# Changing a minibinder against a CHRD domain-containing protein

The target was a CHRD domain-containing protein from Acetobacteraceae, and the sequence used may cover just one domain of it. The site was a surface of β-strands and neighboring loops, where nonpolar side chains lay among polar and charged ones.

Target sequence: MRCHSEFCGRSQYMIRSYLFAGLTLAAPVLAVAPAEARTQHVTGQFTPAAGVTETPSGSVTATLDDKKNLVTYHITWKGLSGPVMAAHFHGPADPGQDAGVLAPISGPYTSPLRGAVILTPEQVTALRAGRVYVNLHTAAHPDGEARAQLQVR

Starting binder, 91 residues: MEDYDIELILEDEDGEEVTVYLSKEGLKYERGDEDGFPYYILDVYEEGEEEPSLVVFLIEGDRFQFSSLSSLYKENKELLIEAFFELKKMQ

A model of the two together, with the target as the first chain:
Amino acid sequence: MRCHSEFCGRSQYMIRSYLFAGLTLAAPVLAVAPAEARTQHVTGQFTPAAGVTETPSGSVTATLDDKKNLVTYHITWKGLSGPVMAAHFHGPADPGQDAGVLAPISGPYTSPLRGAVILTPEQVTALRAGRVYVNLHTAAHPDGEARAQLQVR
Amino acid sequence: MEDYDIELILEDEDGEEVTVYLSKEGLKYERGDEDGFPYYILDVYEEGEEEPSLVVFLIEGDRFQFSSLSSLYKENKELLIEAFFELKKMQ
Repeated sequence: MRCHSEFCGRSQYMIRSYLFAGLTLAAPVLAVAPAEARTQHVTGQFTPAAGVTETPSGSVTATLDDKKNLVTYHITWKGLSGPVMAAHFHGPADPGQDAGVLAPISGPYTSPLRGAVILTPEQVTALRAGRVYVNLHTAAHPDGEARAQLQVR
Repeated sequence: MEDYDIELILEDEDGEEVTVYLSKEGLKYERGDEDGFPYYILDVYEEGEEEPSLVVFLIEGDRFQFSSLSSLYKENKELLIEAFFELKKMQ
């Protein structure tokens, strides 16, 4: 292990201050209010994957924090052929098309399942475009048993 | 020089050392949505950087999740996990 123990002395904050020299203007200077953080709601409903005779159901609900590119999610399911063995976010893909793994979903895979994942800006763009889905894998359906295409409101 | 509580020396895949700084103020507890399921966001400041990178820790019962986009942080996740628990004790 390469940490220094307790590793540390305490430190005081250092704050940088910048002085602005302004030009005198005849027109009024508009003050810009700080932008508020934005969150968006994400939802999806599980439907059976192609060729699946089971009737899985359930949902994905999540929030996307635009400043952090952070998705926090809550996933529920029932009616699968057996226990979930793996789950992933996939994309970019339109409904009815498949894509590779975009981000993992960690186990254990019990419903309800909660988690959080940081996405790249490109992955957030795909999510906003409705081109991300969650896939649930089971032993009977290792390529996926249930799929939820995600929509951002 | 940044104020910090923990300094870590991480090693990238080429063996190059990267110094990061962590603080208890940079560890934020979040509930997420209404279910009260806790998760933490940790700001990780690399030496010389003004903007932090983020690491997410999620704990629920026996579930523990580590999330990062950085291969450096993933390769050194055990150090970051240890630091996370030390920072939690400081709060």

Every structure and outcome below was predicted by computation, and none was measured. Each round changed the template, meaning the best design up to that point, and was compared with it.

## Round 1: E25Y + F37R + R63L

In the starting binder, Glu25 lay against target Tyr13 and Phe37 against target Arg114. Binder Arg63 hydrogen-bonded to target Thr110 and to the backbone of Pro108 and Thr110.

The variant ranked worse and was dropped. It could not be placed reliably on the target, so its contacts were unknown. A leucine side chain cannot make arginine's hydrogen bonds, and Arg37 may have been repelled by target Arg114, but neither effect was isolated.

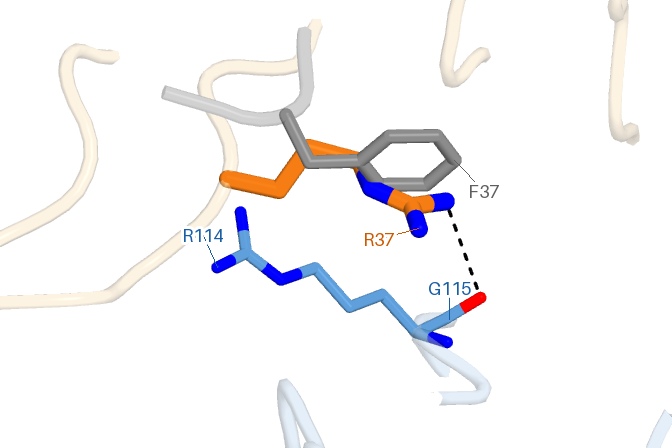
F37R near target Arg114 and Gly115, with the old side chain in gray, the new one in orange and target residues in blue. Here and below, any dashes link polar atoms that lie close in one sampled model; only those that persist from model to model count as bonds in the text.

## Round 2: I41E

Ile41, on the binder's fourth strand, rested against target Lys68.

Predicted binding was stronger, and I41E entered the template. Glu41 kept the contact and added a salt bridge, probably because glutamate can both lie along a lysine and pair with its charged tip. Elsewhere, binder Phe37 reached target Tyr73, Leu54 reached target Ile118, and Asp5 formed a backbone hydrogen bond with target His4.

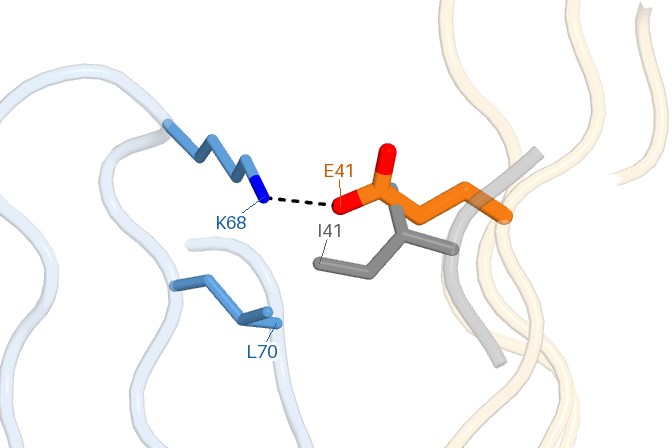
I41E with target Lys68 and Leu70.

## Round 3: D3W

Asp3, in the binder's N-terminal loop, only grazed target Cys8.

Computed binding stayed about level, and the template was kept. Trp3 found no lasting partner on the target, which likely left its large ring with nothing to contribute.

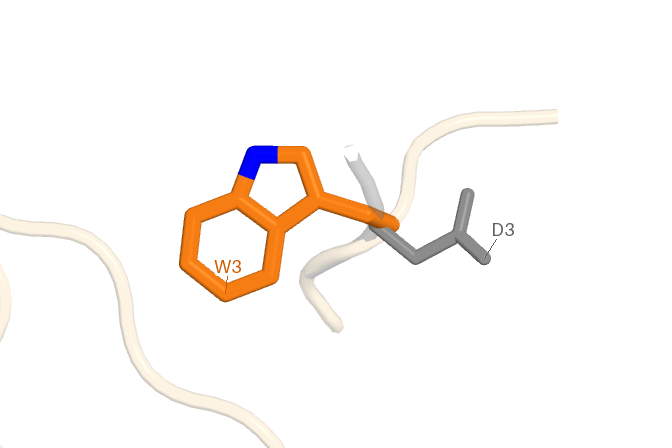
D3W, with the old binder laid onto the new pose and no target residue near enough to draw.

## Round 4: E34D

Glu34 sat in a binder loop and had no persistent contact with the target.

The variant ranked about the same and was not adopted. Asp34 had no such contact either. Shortening a side chain away from the interface, while keeping its charge, apparently mattered little.

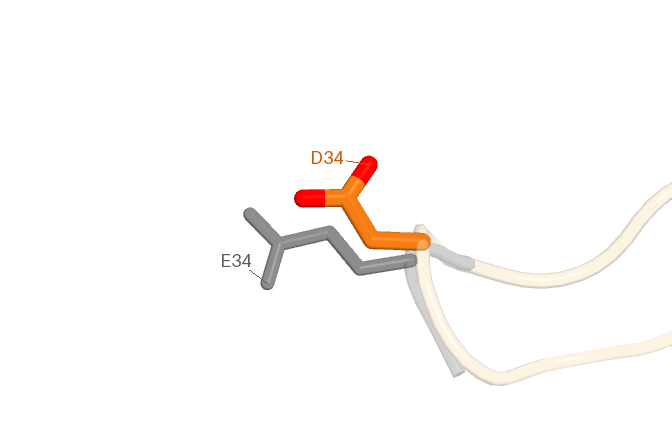
E34D, with the old binder overlaid on the new pose and no target residue within drawing range.

## Round 5: E34D + F37L + L54F

Binder Glu34 had no regular partner, while Phe37 touched target Thr72, Tyr73, Arg114 and Gly115. Leu54, on the fifth strand, met target Ile118.

Computed binding went down sharply, and the set was discarded. The prediction gave no dependable arrangement of the two proteins, leaving no contacts to explain the drop. E34D alone had been neutral, but the effects within this combination could not be separated.

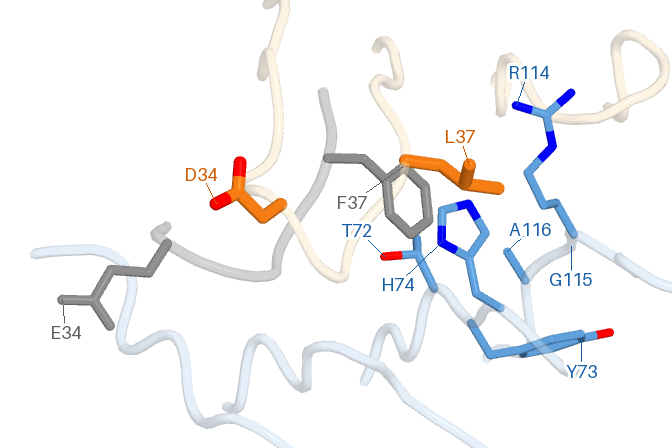
F37L and E34D with target Thr72, Tyr73, His74, Arg114, Gly115 and Ala116.

## Round 6: Y4P + E30K + F37Q

Binder Tyr4 leaned on target His4 and Cys8, and Glu30, on the third strand, brushed target Lys68. Phe37 occupied its patch between target Thr72 and Arg114.

These changes were predicted to destabilize the complex and were not kept. The binder shifted, Pro4 lost hold of the target, and binder residues 5 to 7 lost contacts with the target's N-terminus. Gln37 retained only Arg114, while Lys30 brought a positive charge close to Lys68. Lost packing and charge repulsion were both plausible causes.

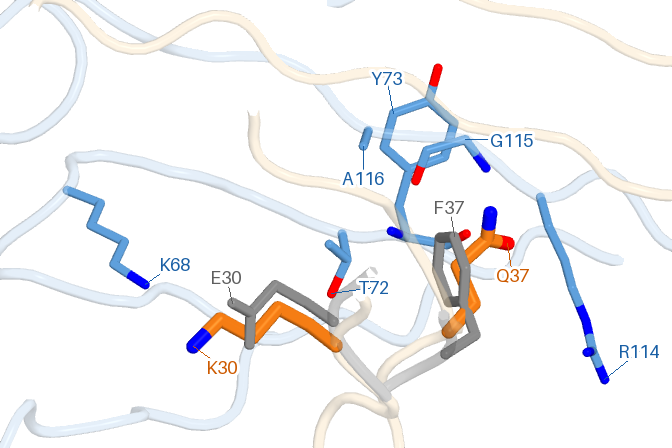
F37Q and E30K with target Lys68, Thr72, Tyr73, Arg114, Gly115 and Ala116.

## Round 7: E60Y

Glu60, on the binder's fifth strand, lay against target Arg114 and formed a salt bridge with it.

Predicted binding was weaker, so Glu60 stayed. Tyr60 still touched Arg114 and hydrogen-bonded to it, but a neutral side chain cannot form a salt bridge, which suggested that the charge mattered. Binder Tyr4, Asp5 and Glu7 also lost contacts with the target's N-terminus.

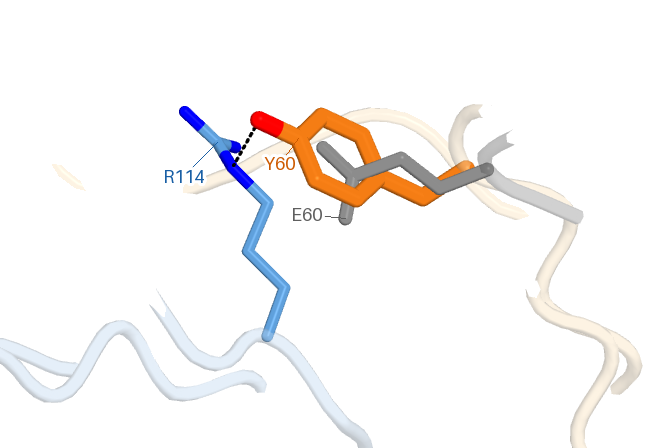
E60Y with target Arg114, the old binder laid onto the new pose.

## Round 8: E2F + L54F + L72S

Neither Glu2, in the binder's opening loop, nor Leu72, in its helix, engaged the target consistently. Binder Leu54 touched target Ile118.

This variant ranked better and became the template. Phe54 reached target Lys68 as well as Ile118, whereas Phe2 and Ser72 stayed clear of the interface. The larger ring may have covered more nonpolar surface, although indirect effects of the other two changes could not be excluded.

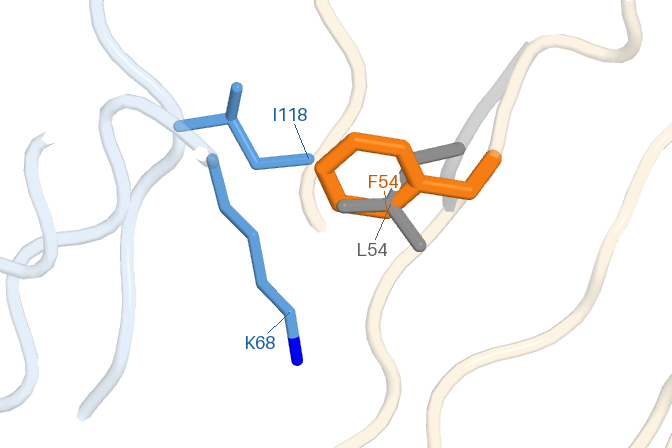
L54F with target Lys68 and Ile118, the old binder overlaid on the new pose.

## Round 9: E34D + F37L + E60D

Binder Glu34 still had no partner, Phe37 touched target Thr72, Tyr73, Arg114 and Gly115, and Glu60 was paired with Arg114.

Computed binding went up, and all three changes were carried forward. Leu37 sat against Thr72 and Arg114, and its backbone hydrogen-bonded to Thr72. Asp60 kept the salt bridge and added a hydrogen bond to the Arg114 backbone, while Asp34 remained free. Binder Leu58 gained contact with target Ala116 and Ser67 with target Ile118, though Asp33 and Gln65 each lost a hydrogen bond.

The smaller side chains may have allowed a closer fit. The template now held all three changes from round 5, so their effect evidently depended on the surrounding sequence.

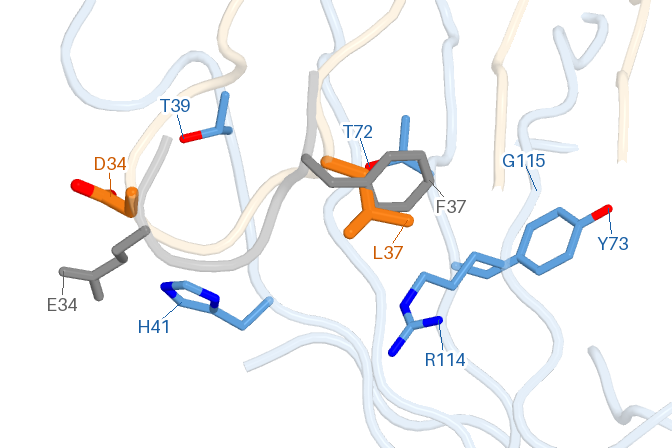
F37L and E34D with target Thr39, His41, Thr72, Tyr73, Arg114 and Gly115, the old binder laid onto the new pose.

## Round 10: L58S

Leu58, on the binder's fifth strand, covered target Gly115 and Ala116.

The change was predicted to destabilize the complex and was set aside. Ser58 hardly reached either residue, and the binder moved. Binder Leu37 lost target Thr72 and Asp35 lost target His41, though a few new contacts formed. Glycine and alanine offer little bulk, so the binder probably had to supply it.

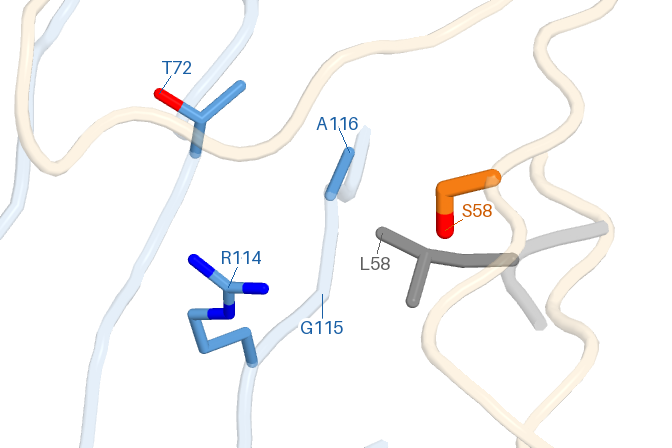
L58S with target Thr72, Arg114, Gly115 and Ala116.

## Round 11: G32S

Gly32, in the loop after the binder's third strand, made no sustained contact with the target.

Predicted binding was stronger, and G32S joined the template. Ser32 touched target Asp65 and hydrogen-bonded to it. The pose adjusted, and binder Asp33 regained its hydrogen bond to target Thr39. A small hydroxyl side chain suits a nearby carboxylate, and it may have helped settle the loop.

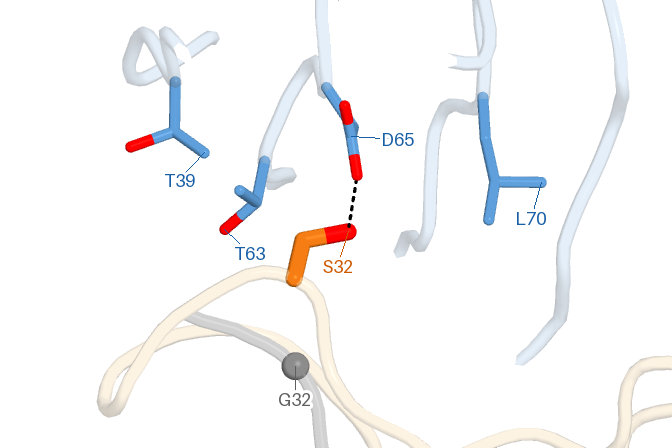
G32S with target Thr39, Thr63, Asp65 and Leu70, the old binder overlaid on the new pose.

## Round 12: E17T + D33N + D35Y

Glu17, on the binder's second strand, lay away from the target. Binder Asp33 hydrogen-bonded to target Thr39, and Asp35 rested on target His41.

The variant ranked far worse, and the template stood. Thr17 and Asn33 made no lasting contacts, while Tyr35 touched His41 and Thr63. The binder shifted, losing the hydrogen bonds from Ser32 to target Asp65 and from Gln65 to target Ser106. Disruption of the loop's polar contacts was a likely cause, though no single change could be blamed.

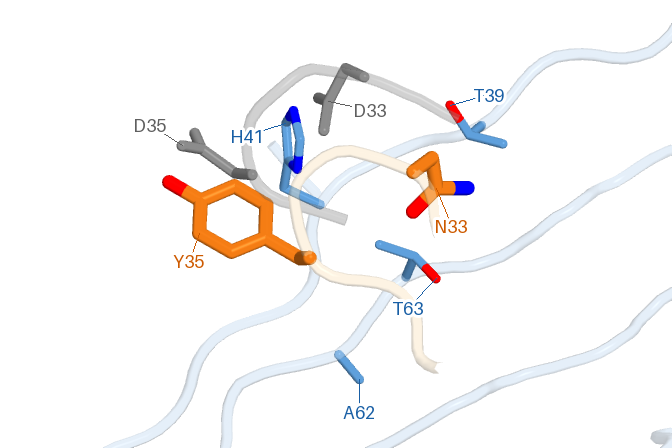
D35Y and D33N with target Thr39, His41, Ala62 and Thr63.

## Round 13: R63K + Q65N + S67Y

All three positions lay on the binder's sixth strand. Arg63 hydrogen-bonded to target Thr110 and the backbone of Pro108 and Pro112, and Gln65 to target Ser106. Ser67 met target Val117 and Ile118, hydrogen-bonding to the backbone of the latter.

Computed binding fell steeply, and none of the changes was kept. Lys63 only skimmed Pro108, Asn65 lost its contacts, and Tyr67 lay against Ala116 instead. The pose moved, separating binder Glu30 from target Lys68 and Ser32 from target Asp65. Lysine has fewer hydrogen-bond donors than arginine, asparagine is shorter than glutamine, and tyrosine is much larger than serine, so any of them could have spoiled the fit.

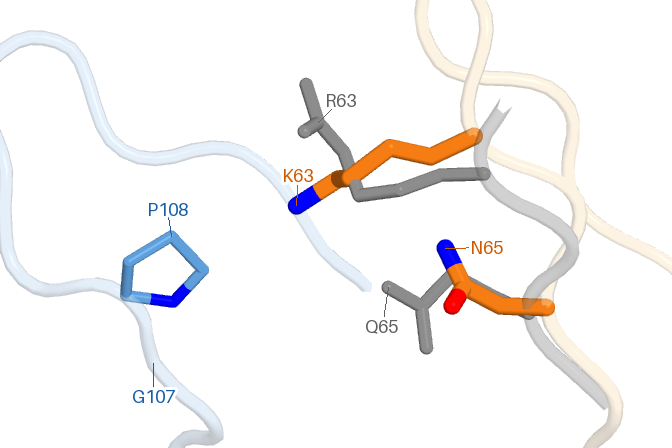
R63K and Q65N with target Gly107 and Pro108, the old binder laid onto the new pose.

## Round 14: Y39N

Tyr39, on the binder's fourth strand, hydrogen-bonded to target Lys68 and lay against target Leu70.

Predicted binding was much weaker, so Tyr39 was retained. No trustworthy pose emerged for the variant. Asparagine probably lacked both the reach and the nonpolar surface that let tyrosine serve these two neighbors.

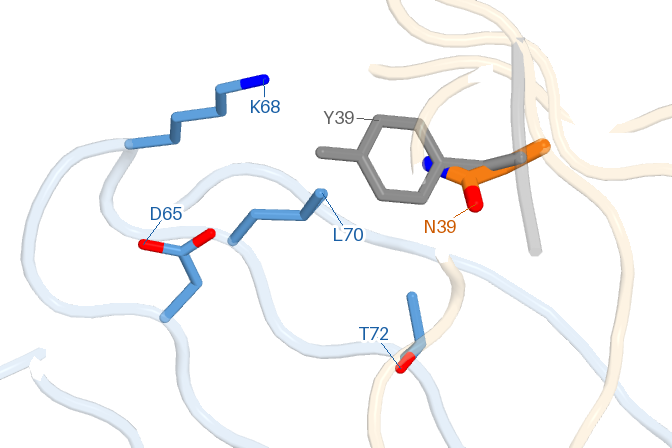
Y39N with target Asp65, Lys68, Leu70 and Thr72, the variant laid onto the earlier design's pose.

## Round 15: G36L

Gly36, in a binder loop, made glancing contact with target Thr63 and Thr72.

The variant ranked worse and was not adopted. Leu36 touched target Ala62, Thr63, Thr72, Tyr73 and His74, but the binder shifted, and its Ser32 and Asp33 lost their hydrogen bonds to target Asp65 and Thr39. The added bulk, or the loss of glycine's flexibility, probably displaced the loop at a cost that the new packing did not repay.

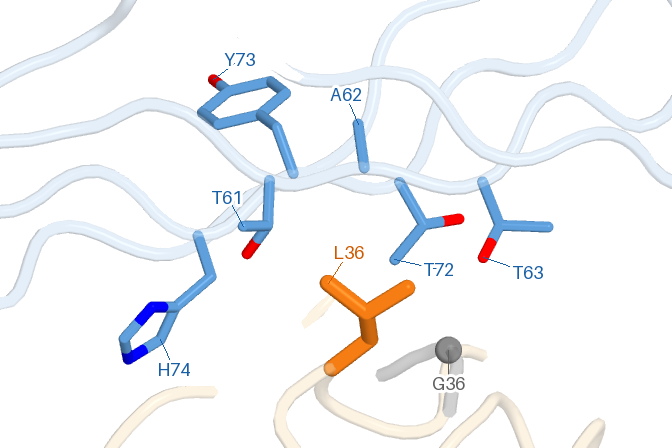
G36L with target Thr61, Ala62, Thr63, Thr72, Tyr73 and His74, the old binder overlaid on the new pose.

## The resulting design

The best design came from round 11 and carried E2F + G32S + E34D + F37L + I41E + L54F + E60D + L72S. It ranked far better than the start, and its interface was predicted with confidence.

Final sequence: MFDYDIELILEDEDGEEVTVYLSKEGLKYERSDDDGLPYYELDVYEEGEEEPSFVVFLIDGDRFQFSSLSSSYKENKELLIEAFFELKKMQ

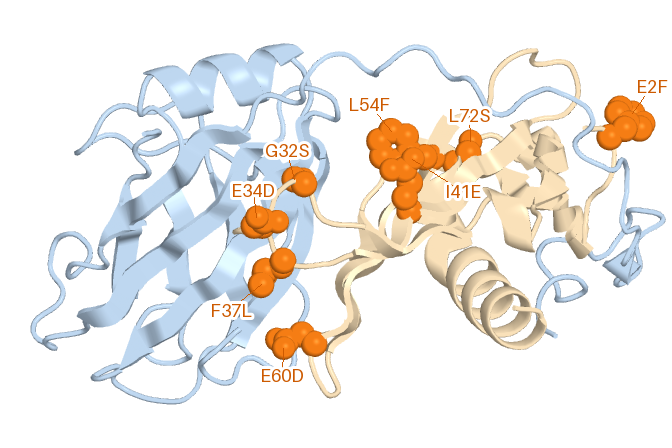
The whole final complex, with the target in pale blue, the binder in pale orange and side chains that differ from the start as orange spheres.

## What the predictions favored for this target

The predictions favored acidic binder residues facing the target's positive charges: Glu30 and Glu41 at Lys68, and an acid at position 60 for Arg114. Single changes supported this at positions 41 and 60. Binder Tyr39, spanning target Lys68 and Leu70, and Leu58, covering target Gly115 and Ala116, both fared poorly when replaced by small polar residues. Nonpolar Leu37, Phe54, Val56 and Leu69 completed the packing around target Thr72, Leu70 and Ile118.

Hydrogen bonds held the edges. Binder Ser32 and Asp33 paired with target Asp65 and Thr39, while binder Arg63, Gln65 and Ser67 followed the target from Ser106 to Ile118, although that trio was changed only in combinations.

Bulk at binder position 36 was disfavored, as were sets of changes that put a positive charge near target Lys68 or Arg114 or altered the sixth strand's hydrogen-bonding residues. Above all, the predictions favored adding contacts without dislodging those already in place.